Scientist: The target is a chemoreceptor zinc-binding domain-containing protein from Rhodobacterales, and its largely helical site mixes acidic, basic and nonpolar side chains. How can a minibinder cover the greasy parts without stranding the charges away from water?

The target sequence is: MPHADQDWSLLDELELARSALDRWQSLHLEMALRLRRGQRSGLKLLPREDESQCRMGRCLAELRRRHPGDPWVAELCQLHEDFHAFAHATQRMIAAGEAEAALAALTGLEFEGRRGALTERICALIARAA

The starting binder is: LRRIIRWLIRVARRNPRSAIYAAGQIVRNFKGRRARRLKRLIRKALSRFSPEDLEQLERELRR

Computed backbone of the complex, before any changes:
Amino acid sequence: MPHADQDWSLLDELELARSALDRWQSLHLEMALRLRRGQRSGLKLLPREDESQCRMGRCLAELRRRHPGDPWVAELCQLHEDFHAFAHATQRMIAAGEAEAALAALTGLEFEGRRGALTERICALIARAA
Amino acid sequence: LRRIIRWLIRVARRNPRSAIYAAGQIVRNFKGRRARRLKRLIRKALSRFSPEDLEQLERELRR
């Protein structure tokens, strides 16, 4: 990874987007819990796609453009795409009324593992940029 | 190492727990004297964290 001051601002935005996943989890956990309890008044709208996931995608696209052969960037892009698919599947569970499946997804090792992998790769890029 | 410290401080302003986890992950990319120096710098930079958060930080740095 070359030394580039421009990359640091992208890495900073990337972490902000990743850290927002806690808020995304809390929101969807609350929705799944309300669904399990039968509280229909709290389920009027499905949350829109998380803005932080869209922002993460934009940051990663720019990093890939700047470093097209970098396998570390490519892997982070793949982890993000995989998380995006997981997030959509979870939202579909909630929309379909599948409270137990959504809770299992949100509280299970898969969510924690995916969040951890994103963090580890971002931190590795930060260490390489230094 | 100053860039890493500045970055961690910005993360900490938004979410102290994220900064603690990130500090541990970043340190794992270094060995020997550089890792020890980075740990010292992190402890100094995040010294104003609550006692509970400082205890968690030490656990993350020792892994």
């Amino acid at each position: 990874m070359p030394h580039a001051d421009q990359d640091w601002s992208l890495l900073d935005e990337l972490e902000l987007a990743r850290s927002a996943l806690d808020r995304w989890q809390s929101l969807h956990l609350e929705m799944a819990l309300r669904l399990r309890r039968g509280q229909r008044s709290g389920l009027k709208l499905l949350p829109r796609e998380d803005e932080s996931q869209c922002r993460m995608g934009r940051c990663l696209a720019e990093l890939r453009r700047r470093h097209p052969g970098d396998p570390w960037v490519a892997e982070l892009c793949q982890l993000h795409e995989d998380f995006h698919a997981f997030a959509h599947a979870t939202q579909r569970m909630i929309a379909a009324g599948e409270a137990e499946a959504a809770l299992a997804a949100l509280t299970g090792l898969e969510f924690e593992g995916r969040r951890g992998a994103l963090t580890e790769r971002i931190c590795a890029l930060i260490a390489r940029a230094a | 190492l100053r860039r890493i410290i500045r970055w961690l401080i910005r993360v900490a302003r938004r979410n102290p727990r994220s900064a603690i986890y990130a500090a541990g992950q970043i340190v794992r990319n270094f060995k020997g004297r550089r890792a020890r120096r980075l740990k010292r710098l992190i402890r100094k930079a995040l010294s104003r964290f609550s006692p509970e958060d400082l205890e968690q930080l030490e656990r993350e740095l020792r892994r």

Colleague: Every structure and outcome here comes from a structure prediction model, with no experimental check. The starting binder has no reliable placement on the target. Each trial modifies the best design so far, called the parent, and residues belong to the binder unless I assign them to the target.

Scientist: What does R3W do in the binder's first helix?

Colleague: R3 has no dependable contacts to begin with, and predicted binding is weaker with tryptophan. The binder still doesn't settle, so contacts can't explain the decline.

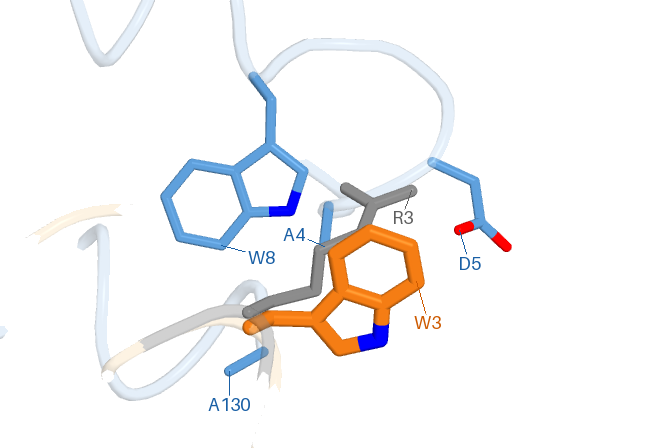
R3W near target D5 and W8, with the old side chain gray, the new one orange and target residues blue. The close-ups each come from a single predicted structure, whose polar contacts are dashed; the description keeps to bonds found in a majority of the models.

Scientist: And Y21R, in the second helix?

Colleague: Y21 has no assignable partner either. The substitution is predicted to be tolerated, but the placement stays uncertain and the starting design remains the parent.

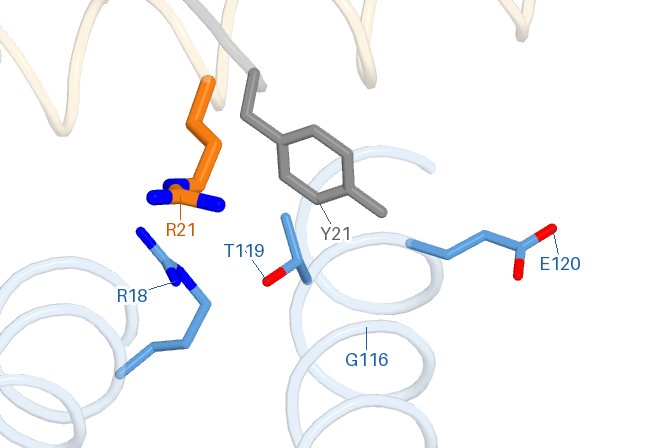
Y21R with target R18, T119 and E120.

Scientist: What about R3K together with R14H?

Colleague: Both arginines lie in the first helix, without defined contacts. Predicted binding hardly changes, and the position of the binder remains unresolved.

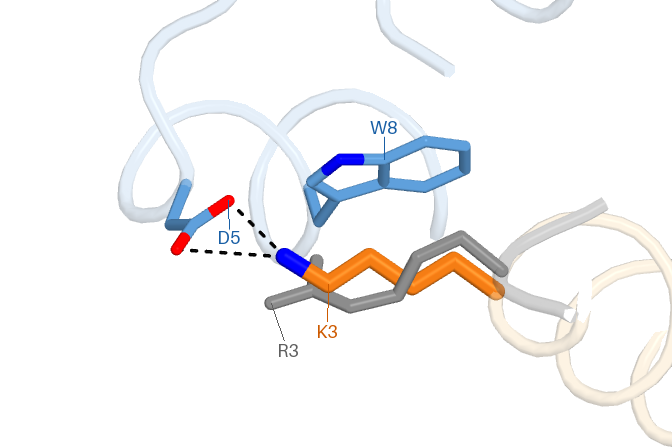
R3K beside target D5 and W8.

Scientist: How does R14Y fare with Q25R?

Colleague: These alter the first and second helices, where neither old residue has an established partner. The modelled interaction stays about the same, again without a trustworthy arrangement, and neither is kept.

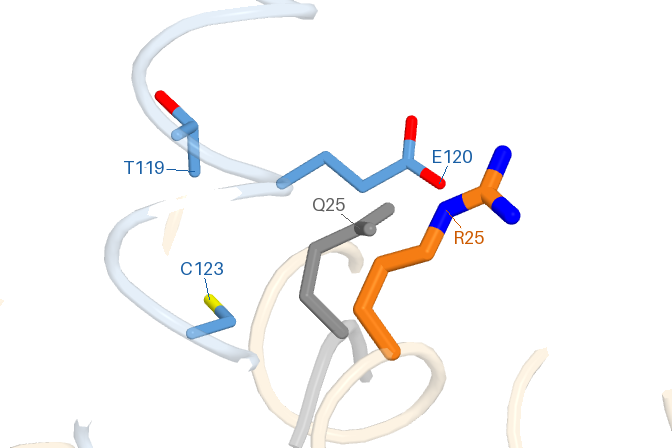
Q25R near target T119, E120 and C123.

Scientist: What happens with A22M?

Colleague: A22 is a small residue in the second helix, with no reliable contacts. Methionine is predicted to boost binding greatly. The binder now takes a definite position, with M22 against target E15, R18 and C123. Its long, flexible side chain probably fills space that alanine can't reach, meeting the cysteine and the hydrocarbon stems of the charged residues. This design becomes the parent.

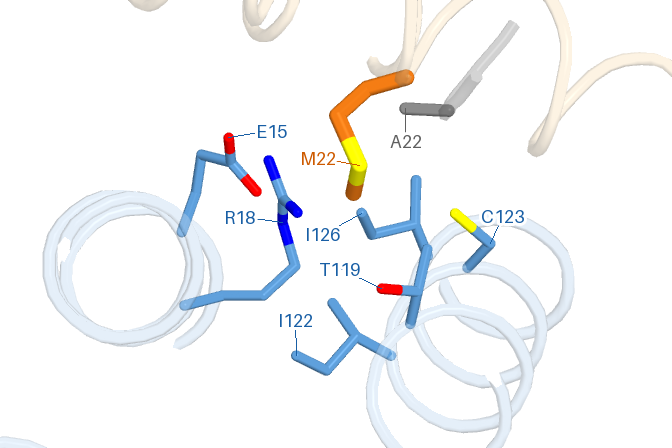
A22M among target E15, R18, T119 and C123.

Scientist: What does S18H do, a helical turn away?

Colleague: S18 only grazes target E15, R18 and S19. With histidine, the modelled interaction gets much weaker. H18 hydrogen-bonds to target E15 and R18, and some packing appears elsewhere, but V11 loses target E15 while Y21 and M22 lose target R18. The ring may crowd its neighbours out of place, at a cost the new hydrogen bonds can't repay.

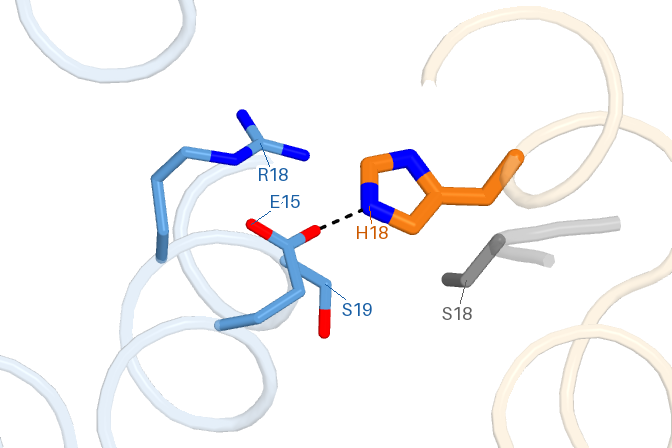
S18H beside target E15, R18 and S19.

Scientist: And R10N, in the first helix?

Colleague: R10 forms a salt bridge with target D12. Replacing it is predicted to be tolerated. N10 has no lasting contact, and W7 loses its hydrogen bond to target D12, but R14 now pairs with that aspartate, which may compensate. The parent keeps R10.

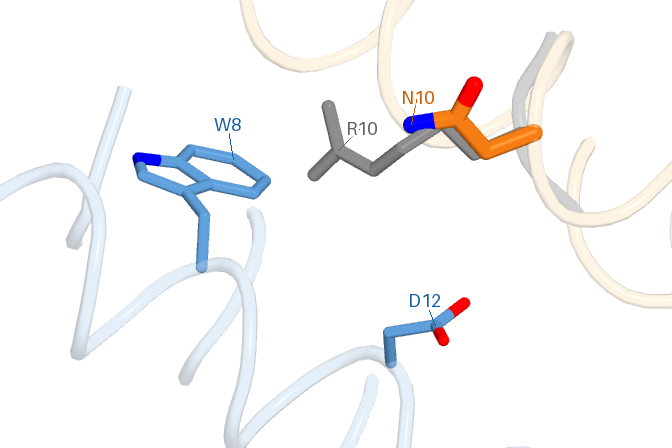
R10N near target W8 and D12.

Scientist: What about D53Q?

Colleague: D53 sits in the fourth helix and has no persistent contact with the target. Predicted binding is essentially unchanged. Glutamine finds no partner either, as expected for a position outside the interface, and it isn't carried forward.

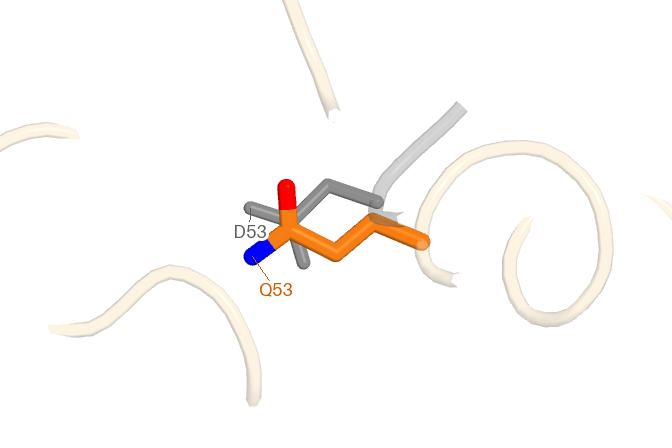
D53Q, with no target residue close enough to draw.

Scientist: How does N29P fare?

Colleague: N29, in the second helix, rests against target A127. Proline is predicted to be severely damaging. It still touches that alanine, and M22 adds contact with target T119, so the contacts don't account for the loss. Proline lacks a backbone amide hydrogen and may distort the helix.

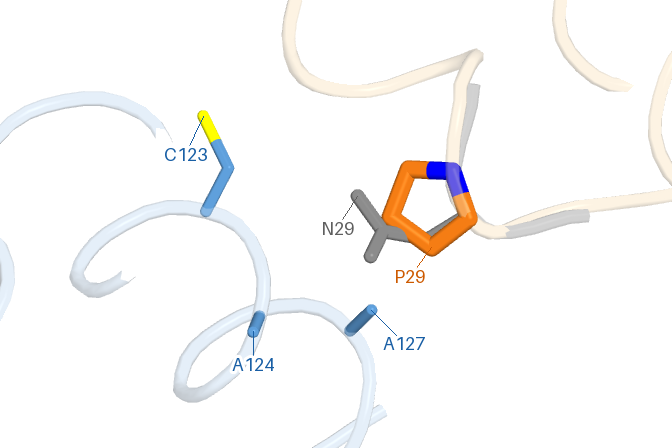
N29P with target C123, A124 and A127.

Scientist: Suppose S18Y and Y21W come together?

Colleague: S18 brushes target E15, R18 and S19, while Y21 lies against target R18 and T119. Predicted binding is far weaker, and the binder no longer has a reliable placement. Too much bulk is plausible and would agree with S18H, but this trial can't separate the substitutions.

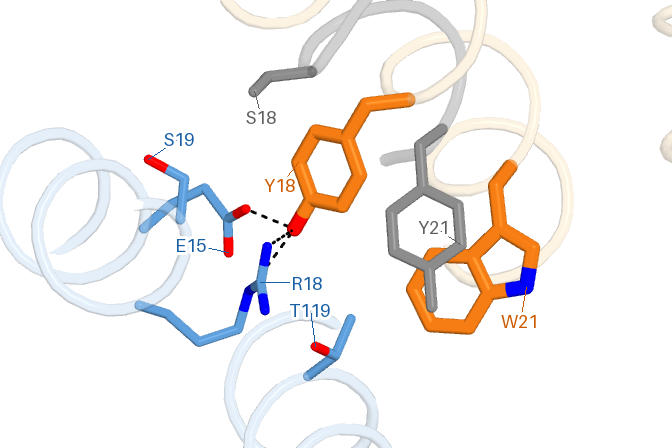
S18Y and Y21W near target E15, R18, S19 and T119.

Scientist: What does N29I do?

Colleague: It again replaces the asparagine touching target A127, and is predicted to diminish binding. I29 reaches target C123 as well as A127, so lost packing isn't the explanation. Perhaps a rigid, beta-branched side chain fits this part of the helix poorly.

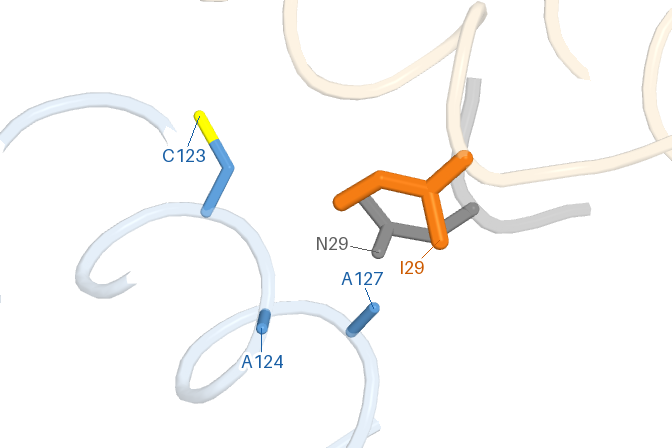
N29I beside target C123, A124 and A127.

Scientist: And Y21H?

Colleague: The tyrosine leans on target R18 and T119. With histidine, the modelled interaction holds about steady. H21 only skims those residues, suggesting that close packing here is dispensable. Elsewhere, R14 replaces R10 in pairing with target D12, and W7 trades its hydrogen bond to that residue for packing. The parent still carries only A22M.

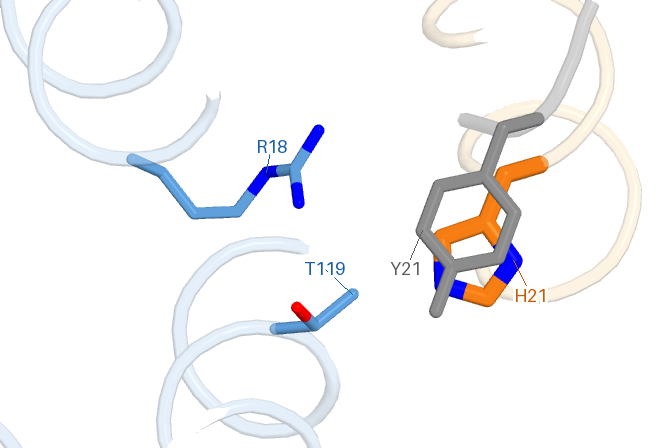
Y21H near target R18 and T119.

Scientist: What happens when R3I accompanies M22H?

Colleague: R3 lies against target W8, and M22 against target E15, R18 and C123. The pair is predicted to diminish binding sharply, leaving no dependable arrangement. Given A22M, I suspect that a polar ring is a poor replacement for methionine, though R3I may contribute.

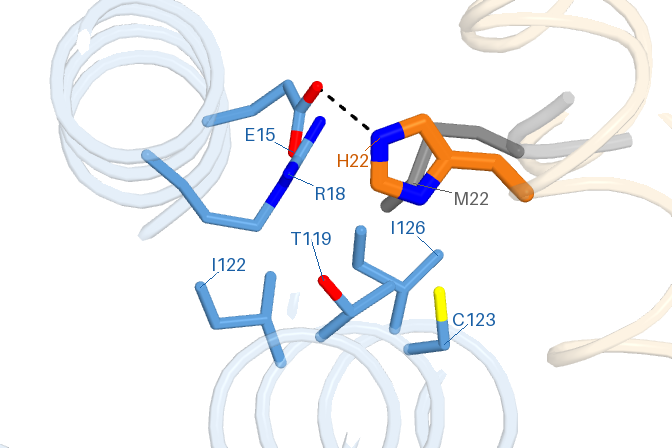
M22H among target E15, R18, T119 and C123.

Scientist: How about R10K with N29R?

Colleague: R10 pairs with target D12, and N29 touches target A127. The modelled interaction gets stronger, and both substitutions enter the parent. K10 keeps the salt bridge. R29 forms one with target E120 and lies along target A124 and A127, although it approaches the like charge of target R121.

W7 gains a hydrogen bond to the backbone of target L11 and packing against target D12 and I122, while Y21 loses target R18 and Q25 loses target T119. Arginine's long stem and charged tip may suit this mixed surface, but neither substitution can take the credit alone.

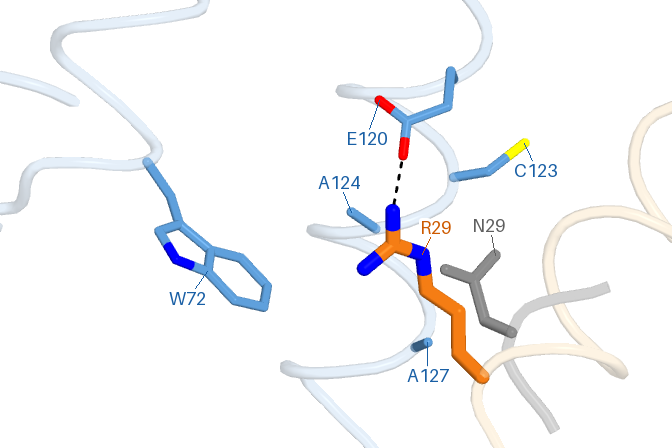
N29R with target E120, A124 and A127.

Scientist: What does R3K do in this parent?

Colleague: R3 rests on target W8. Lysine is predicted to be tolerated, with no clear gain. It keeps that packing and adds a salt bridge to target D5, while R14 loses its bridge to target E15. These changes may cancel out, and R3 stays.

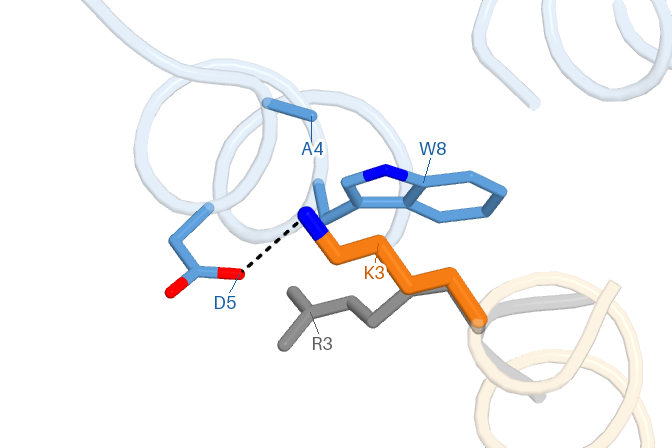
R3K near target D5 and W8.

Scientist: And I26V, in the second helix?

Colleague: I26 nestles against target C123, I126 and A127. Predicted binding is much weaker with valine, which reaches only target C123. W7 also loses its hydrogen bonds to target L11 and D12 and its packing against target I122. Removing a single carbon here seems to disturb how both helices sit.

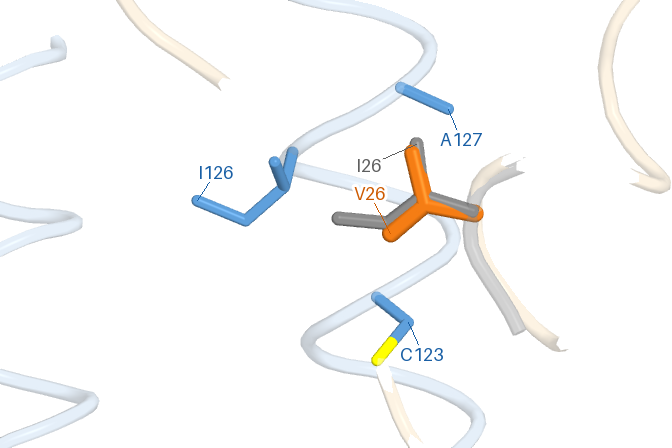
I26V beside target C123, I126 and A127.

Scientist: What about I26K?

Colleague: This replaces the same isoleucine on the same nonpolar patch, and is predicted to be highly damaging. The binder can't be placed with confidence, possibly because lysine would have to bury its charge. Together with valine, it suggests that both reach and nonpolar character matter here.

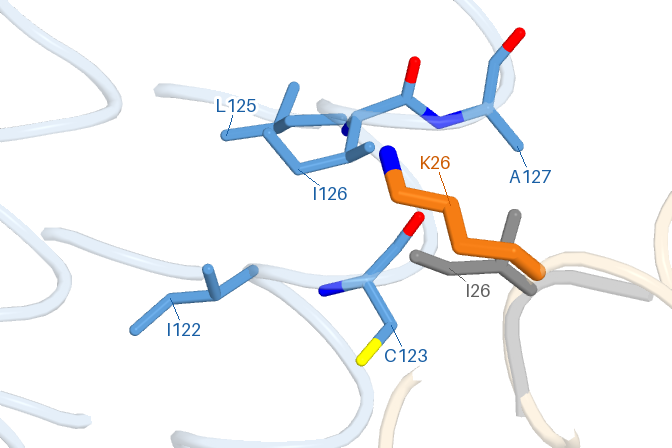
I26K laid onto the parent's pose, near target I122, C123, I126 and A127.

Scientist: How does I4V fare, in the first helix?

Colleague: I4 touches target I126 and A130. Valine is predicted to be advantageous and joins the parent. It retains both partners, and W7 gains packing against target L11. The shorter side chain may let the helix settle closer. The same trimming thus has opposite predicted effects at binder positions 4 and 26.

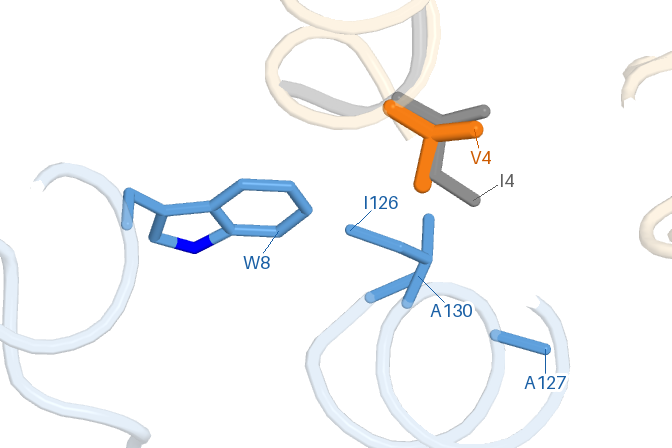
I4V near target W8, I126 and A130.

Scientist: And K10R combined with F30D?

Colleague: K10 pairs with target D12, while F30, in a loop, covers target A127 and A130. The modelled interaction gets far weaker, and the binder loses its defined placement. Arginine at position 10 is compatible with an earlier parent, so putting a carboxylate against a nonpolar surface is the likelier cause, though F30D isn't tested alone.

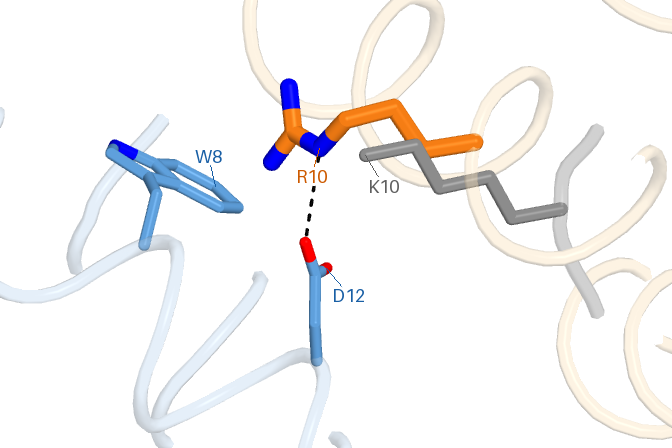
K10R beside target W8 and D12.

Scientist: Which design comes out best overall?

Colleague: The one carrying I4V, R10K, A22M and N29R. Its interface is confidently modelled, and its predicted binding is far stronger than that of the starting design.

Its sequence is: LRRVIRWLIKVARRNPRSAIYMAGQIVRRFKGRRARRLKRLIRKALSRFSPEDLEQLERELRR

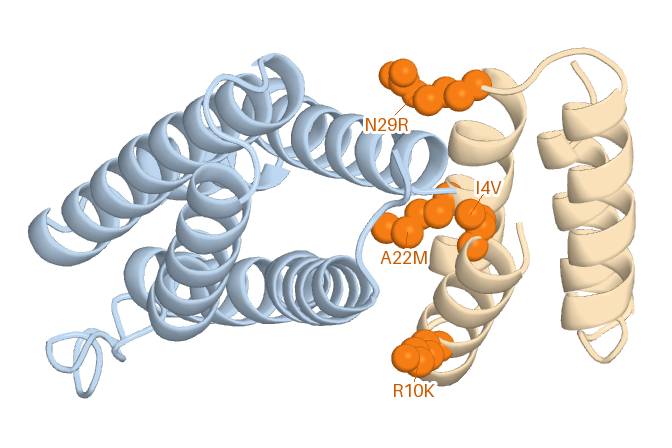
The final complex, with the target pale blue, the binder pale orange and side chains that differ from the start as orange spheres.

Scientist: So what does this target want from a binder?

Colleague: The predictions favor two helices presenting a closely fitted nonpolar centre. The clearest evidence supports a long, flexible methionine at 22 and isoleucine at 26, which together cover target C123 and its surroundings. A compact valine at 4 and phenylalanine at 30 extend that surface over target I126, A127 and A130. W7, though never varied, spans target residues from W8 and L11 to I122 and I126.

Around this centre, the predictions favor positive side chains, with R3, K10 and R14 meeting target D5, D12 and E15, although individual salt bridges appear replaceable. Arginine fits at 29, but its bridge to target E120 doesn't persist in the final model. They also favor keeping position 18 small, and avoiding proline or isoleucine at 29, a shorter or charged residue at 26 and, less certainly, polar replacements at 22 and 30.